# Swaps in a minibinder against a Pedobacter response regulator

The target is a response regulator transcription factor from Pedobacter.

Target sequence: MSEEYSTASRQPITIGYAEDDYVQLKAIVEILEENGFVVAFAVRDGAQLLRVAEQSPKQPDIYITDLKMPGLDGIHAASKIISRWPESKVMILTGETEKCYVDAAKHAGAVAYLNKPVSDKKLNLAIREVYETGKTSIGLINV

Starting minibinder: QRRRFSEEQLDRLLRRLIRLRQRGADDEDMTDEVFERKVRRFLKAQGFDDDQIEEILRQFRRFFRR

A model of the two together, with the target as the first chain:
């Protein structure tokens, strides 16, 4: 795999991000912005993710969501997003590695399942692969 | 002398620890145990006592939820 994707990206990739822990939310937003992504919105639960998505005039290119969040979890949020907007790309970012969660995320239609901690380089590459192709070699869904 | 943190200083420390853990994420020798041992050594050198260090690490572990 090439170490670099195209240097000629003319429009930044837009991200909708959900994470209930404020410190981690800020850390990941910083990483995303440092890598040239635009965080269209960052919210602290799955229900907020859906509400802001429904209120937005344009869907982000990619959703990234934590799995375990109060109320609506990331797998159910992914399912609802993809049901409403079938072209959406949803990535799960979580500490959970059990096969049942990976399988559930696949069935909800998530295109990536990344295990924390994930390096800045792998997160960046996964996002760009999903944007370009709709899938990624990084994480647990491509096994 | 016991070192103290404001909430803002603690949040900044935790953010830095998250970023450091992510930098080492591709290093197969950088397990959670190895990382936490290094963090303990660093925080002790900075003047934190054992109770403070364990509380910082407890909060840090939350970011990688199980």
């Amino acid at each position: 795999m090439s170490e670099e994707y195209s240097t000629a990206s003319r429009q930044p990739i837009t991200i909708g991000y959900a994470e209930d822990d404020y410190v981690q939310l800020k850390a990941i937003v910083e990483i995303l912005e440092e890598n040239g992504f635009v965080v269209a919105f960052a919210v602290r639960d799955g229900a907020q993710l859906l509400r802001v998505a429904e209120q937005s005039p344009k869907q982000p290119d990619i959703y990234i969501t934590d799995l375990k969040m109060p109320g609506l979890d990331g797998i159910h949020a992914a399912s609802k997003i993809i049901s409403r907007w079938p072209e959406s790309k949803v990535m799960i970012l979580t500490g959970e590695t059990e096969k049942c969660y990976v399988d559930a995320a696949k069935h909800a239609g998530a295109v990536a399942y990344l295990n924390k901690p994930v390096s800045d380089k792998k997160l960046n590459l996964a996002i760009r692969e999903v944007y370009e192709t709709g899938k990624t070699s990084i994480g647990l869904i491509n096994v | 002398q016991r070192r103290r943190f404001s909430e803002e200083q603690l949040d900044r420390l935790l953010r830095r620890l998250i970023r450091l853990r992510q930098r080492g994420a591709d290093d197969e020798d950088m397990t959670d145990e190895v990382f936490e041992r290094k963090v303990r050594r660093f925080l002790k050198a900075q003047g934190f006592d054992d109770d403070q260090i364990e509380e910082i690490l407890r909060q840090f572990r939350r970011f990688f939820r199980r």

All structures and binding effects described here are computed rather than measured.

Variant 1. The binder swaps A25Q/F63I are predicted to be deleterious. In the starting design, loop residue A25 rests against target P117, V118 and S119, while F63 in helix 3 lies on target D21, V23 and Q24. The variant has no reliable docked arrangement. Glutamine may crowd a spot suited to alanine, though neither swap is tested alone.

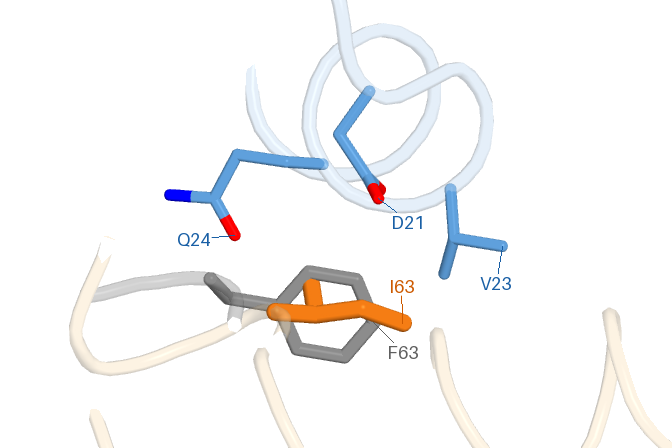
F63I beside target D21, V23 and Q24, with the old side chain gray, the new one orange and target residues blue. Dashes in these pictures mark polar contacts in a single prediction; the text follows the consensus of the predictions, so the two can differ.

Variant 2. D11F/A25R/F64Y/R66N is expected to reduce affinity relative to the start, which remains the running best. Originally, binder D11 touches target V23, F64 meets target K116 and P117, and R66 grazes target K68, G95 and E96. With no dependable model of the new complex, excess bulk at 25 is only one possible cause.

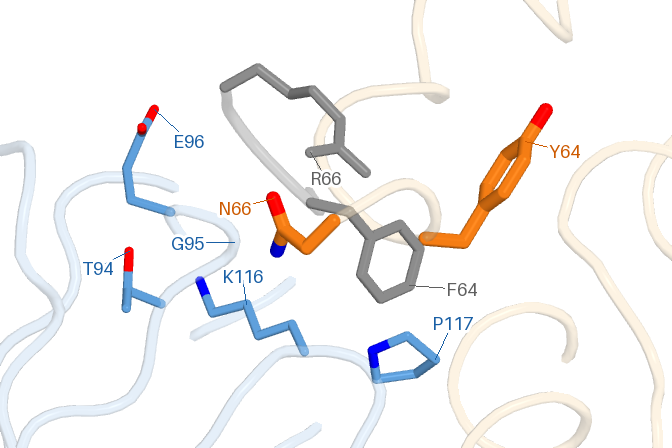
R66N/F64Y, overlaid on the earlier design's pose, near target T94, G95, E96, K116 and P117.

Variant 3. For R15M/A25N, the predicted effect is deleterious, and the binder's placement becomes uncertain. R15 in helix 1 forms a salt bridge with target E30, despite lying near the positive target K26. Methionine cannot make that charge pair, and asparagine enlarges position 25, so either could contribute.

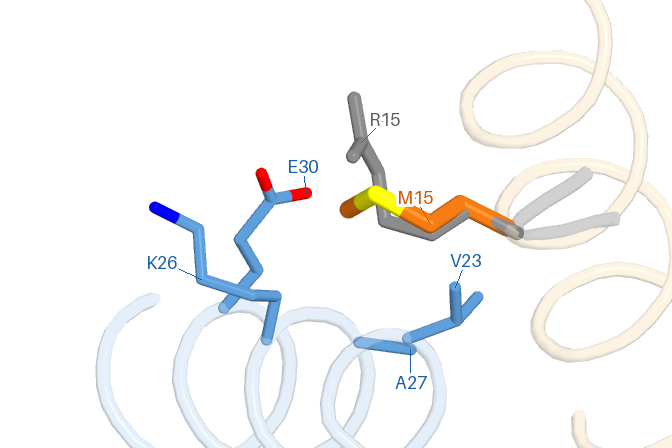
R15M with target V23, K26, A27 and E30.

Variant 4. I18L/F64Q is predicted to be neutral, leaving the running best unchanged. Binder I18 touches target A27, whereas leucine leans on target Q24. Q64 keeps no lasting contact, and hydrogen bonds from binder Q22 to target V118 and from binder F63 to target Q24 disappear. The phenylalanine at 64 appears dispensable, unless leucine offsets its loss.

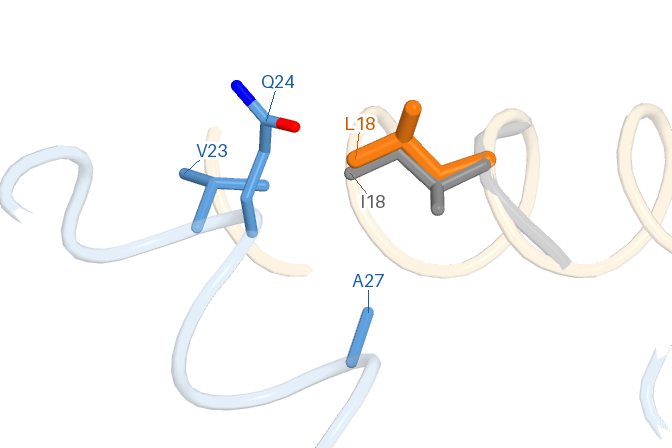
I18L with target V23, Q24 and A27.

Variant 5. Affinity is expected to fall with R15E/R21Q, which yields no trustworthy complex. The first swap replaces the binder's positive partner for target E30 with a negative charge, plausibly turning attraction into repulsion. The second shortens the helix 1 side chain that lies against target P117.

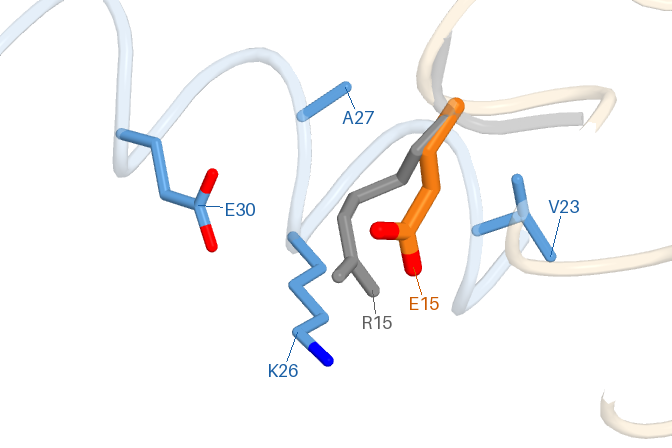
R15E with target V23, K26, A27 and E30.

Variant 6. D11L/I18K/R21D is predicted to be deleterious, and its docking is unresolved. The original residues touch target V23, A27 and P117, respectively, all nonpolar. Leucine seems a reasonable neighbor for valine, but a charge at 18 and a short acid at 21 may suit these surfaces poorly.

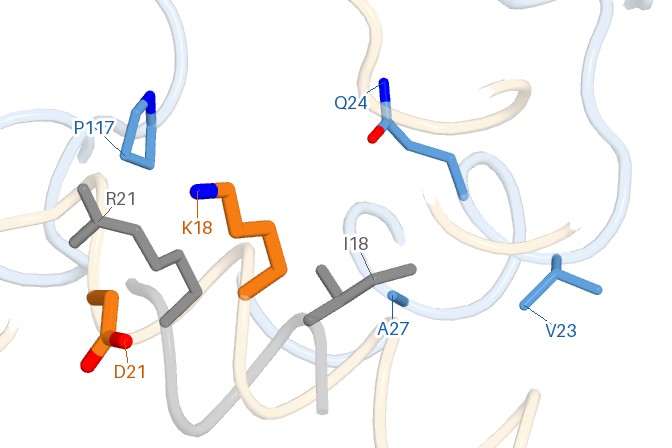
I18K/R21D, overlaid on the earlier design's pose, near target V23, Q24, A27 and P117.

Variant 7. The combination A25K/F64Y/R66K is expected to reduce affinity and finds no convincing position on the target. Lysine preserves the charge at 66, and tyrosine adds only a hydroxyl to the ring beside target K116 and P117. The most drastic change puts a long, charged chain where alanine meets target P117–S119, making crowding a reasonable suspicion.

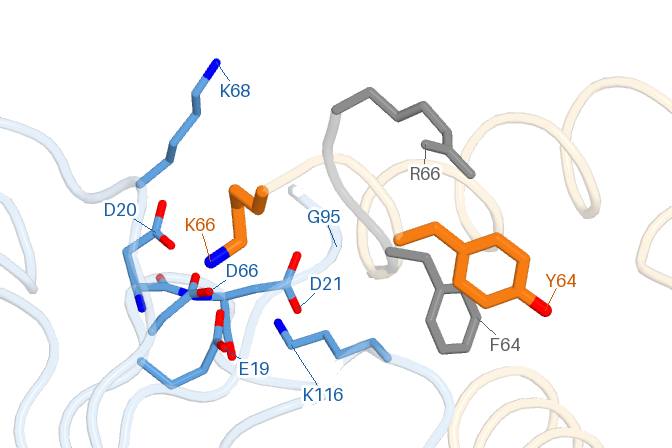
R66K/F64Y, overlaid on the earlier design's pose, near target E19, D20, D21, D66, K68, G95 and K116.

Variant 8. A deleterious effect is predicted for R15Y/I18E/R62K/F63Y, with no reliable binding mode. Tyrosine at 15 cannot form the salt bridge to target E30, and glutamate at 18 brings charge toward target A27. The helix 3 swaps are chemically milder, but alter R62's salt bridge partner role with target D21 and the ring lying on target V23.

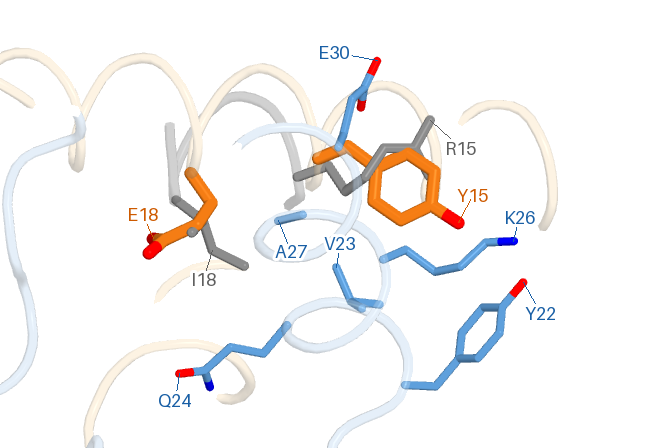
R15Y/I18E with target Y22, V23, Q24, K26, A27 and E30.

Variant 9. I18V/R65K is predicted to be deleterious, and again the complex is poorly defined. Valine is one carbon smaller than the isoleucine touching target A27, so it may fall short. Binder R65 only brushes target G95 and E96, and lysine retains its charge. These contacts do not readily explain the result.

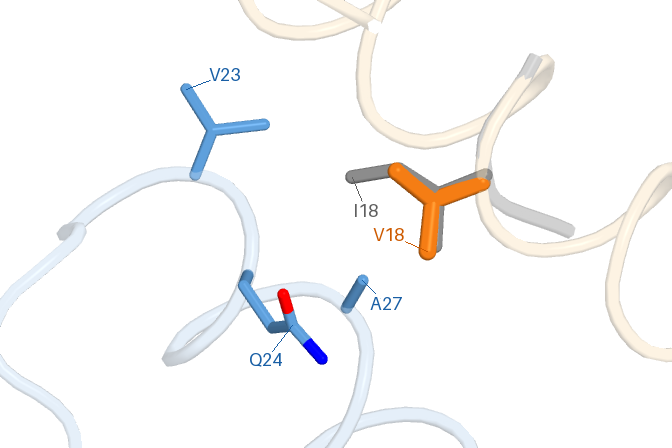
I18V with target V23, Q24 and A27.

Variant 10. L14M/A25E/D26Q/F64W is expected to reduce affinity, leaving no credible docked model. Binder D26 hydrogen-bonds to target S119 and forms a salt bridge with target K122, which neutral glutamine cannot reproduce. Positions 25 and 64 both grow beside target P117, while L14 had only slight contact with target V23.

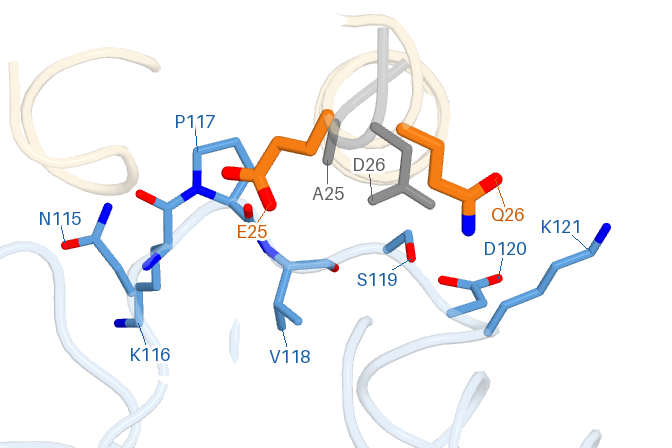
A25E/D26Q, overlaid on the earlier design's pose, near target N115 through K121.

Variant 11. With L14S/I18Q/F63W, the prediction is deleterious and the placement uncertain. Two nonpolar helix 1 residues near target V23 and A27 become polar, probably weakening that greasy patch. Tryptophan may also be too large for the site at target D21, V23 and Q24.

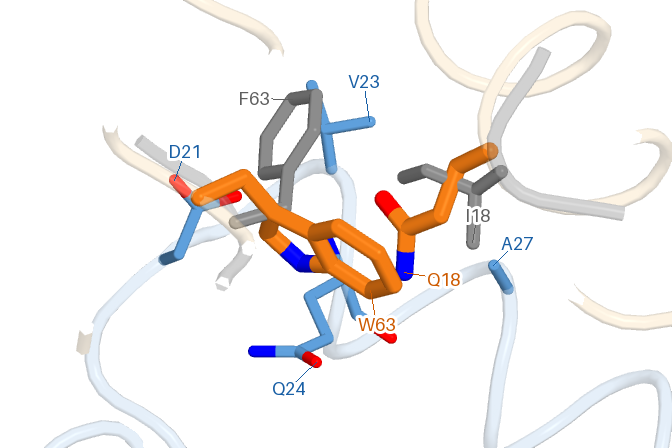
F63W/I18Q with target D21, V23, Q24 and A27.

Variant 12. S6N/Q22I is predicted to be strongly beneficial and becomes the running best. Q22 in helix 1 had hydrogen-bonded to target D120 and the backbone of target V118. Isoleucine instead nestles against target I31, S119 and D120, and binder I18 gains contact with target V23. Position 6 stays off the interface, so nonpolar packing at 22 is the likelier explanation, although it is not isolated.

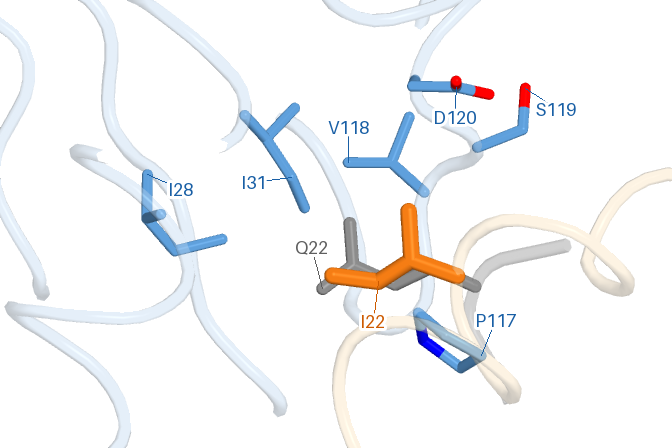
Q22I with target I28, I31, P117, V118, S119 and D120.

Variant 13. Added to that design, A25I/D26N is expected to reduce affinity. Isoleucine touches target P117 and S119, just as alanine does. Asparagine keeps the hydrogen bond to target S119 and adds one to the backbone of target K121, but loses the salt bridge with target K122. The charge pair may matter more than the added contacts.

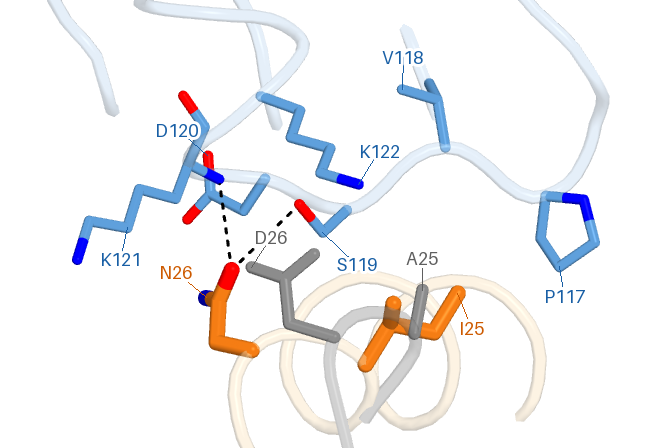
D26N/A25I with target P117 through K122.

Variant 14. R15K/F63S is expected to enhance affinity and is carried forward. Lysine retains the salt bridge to target E30, also lies against that residue, and no longer has a close like-charge encounter with target K26. Serine gives up the ring's packing but hydrogen-bonds to target D21, and its backbone bonds to target K116 instead of Q24. Either swap could supply the gain.

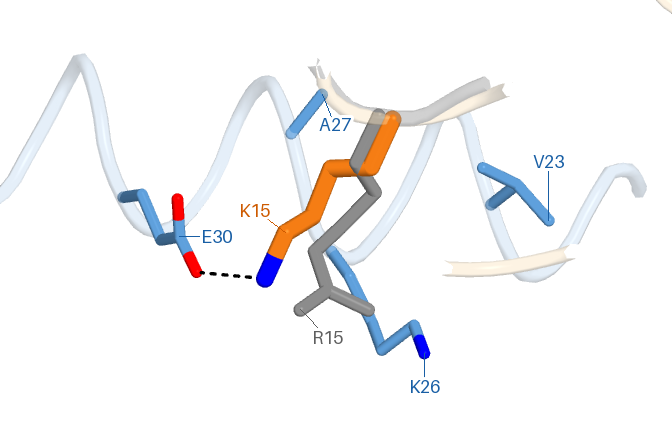
R15K with target V23, K26, A27 and E30.

Variant 15. L17V/L20A/S63I is predicted to be beneficial, giving a new running best. Isoleucine trades serine's hydrogen bond to target D21 for packing and restores the backbone bond to target Q24. Binder F64 and R65 gain hydrogen bonds to target K116, while positions 17 and 20 make no lasting target contact. Since I63 also appeared in variant 1, that loss more likely reflects A25Q or the different background.

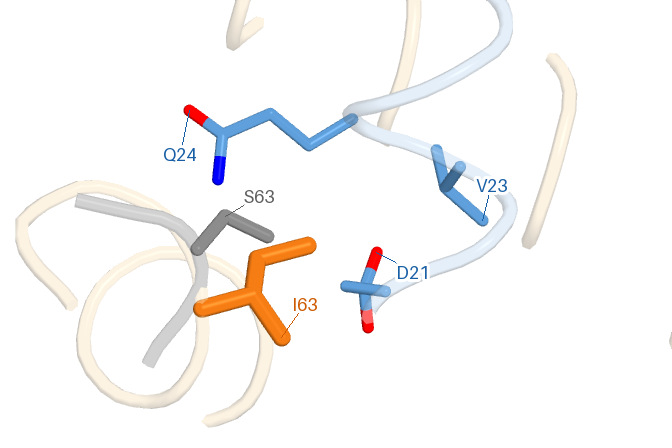
S63I with target D21, V23 and Q24.

Variant 16. Reduced affinity is expected from L14I/R19K/R23K/R66T. I14 meets target V23, K19 preserves arginine's salt bridges to target E30 and E34, and K23 adds bridges to target E34 and D120. However, R66 in the running best pairs with target D20 and makes a backbone bond to target G95, and threonine loses both. Bonds from binder F64 and R65 to target K116 vanish too, suggesting that a loosened C terminus outweighs the additions.

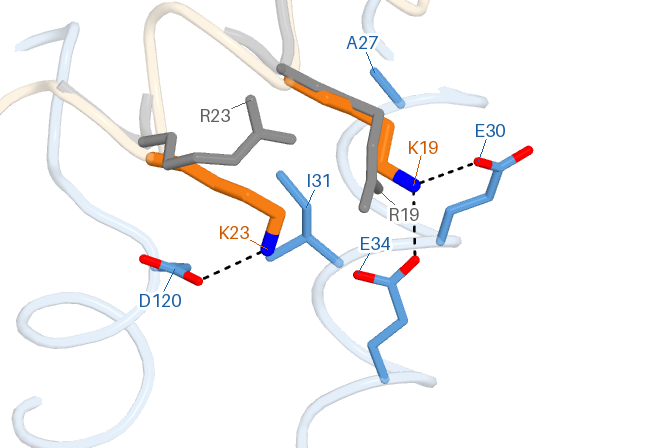
R19K/R23K with target A27, E30, I31, E34 and D120.

Variant 17. R16E/F48V/F64M/R65A is predicted to be beneficial and is kept. M64 and A65 only skim the target, giving up hydrogen bonds to target K116 and G95. Binder R62 regains its salt bridge with target D21, and I63's backbone bond moves from target Q24 to K116. V48 is off the interface, and E16 sits near the like-charged target E30. Helix 3 may settle better, but the contacts do not clearly explain the gain.

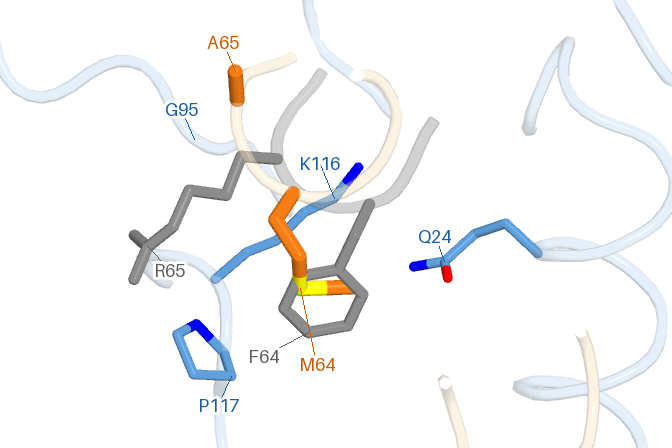
F64M/R65A with target Q24, G95, K116 and P117.

Variant 17 is the best design overall, with a confidently modelled interface and much stronger predicted binding than the start.

Final sequence: QRRRFNEEQLDRLLKEVIRARIRGADDEDMTDEVFERKVRRFLKAQGVDDDQIEEILRQFRRIMAR

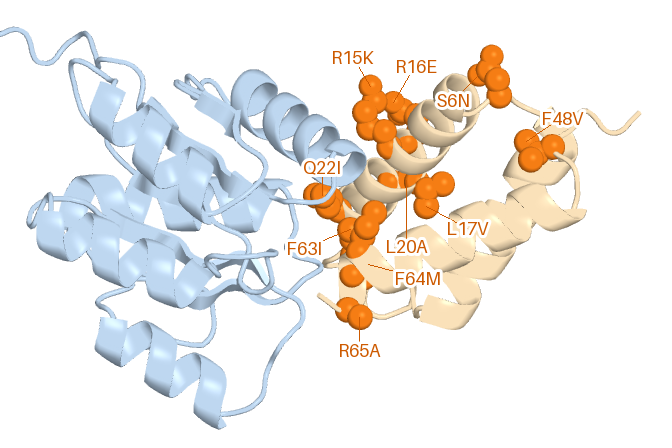
The final complex, with the target pale blue, the binder pale orange and side chains that differ from the start as orange spheres.

For this target, the predictions favor nonpolar side chains at binder positions 18 and 22, with isoleucines covering target V23, A27 and I31. Beside them, positive residues at 15 and 19 pair with target E30 and E34. In the following loop, a small A25 fits against target P117–S119 and an acidic D26 meets target K122, while R21 rests on target P117.

At the C-terminal end, the predictions favor arginines at 62 and 66 for target D21 and D20, with a medium-sized isoleucine at 63. Positions 64 and 65 need neither an aromatic ring nor a charge.

The changes to avoid are enlarging 25, making 18 polar or smaller, removing the positive charge at 15, neutralizing 26 and replacing R66. Each was tried only alongside other swaps, so these cautions are inferences from the pattern of predictions.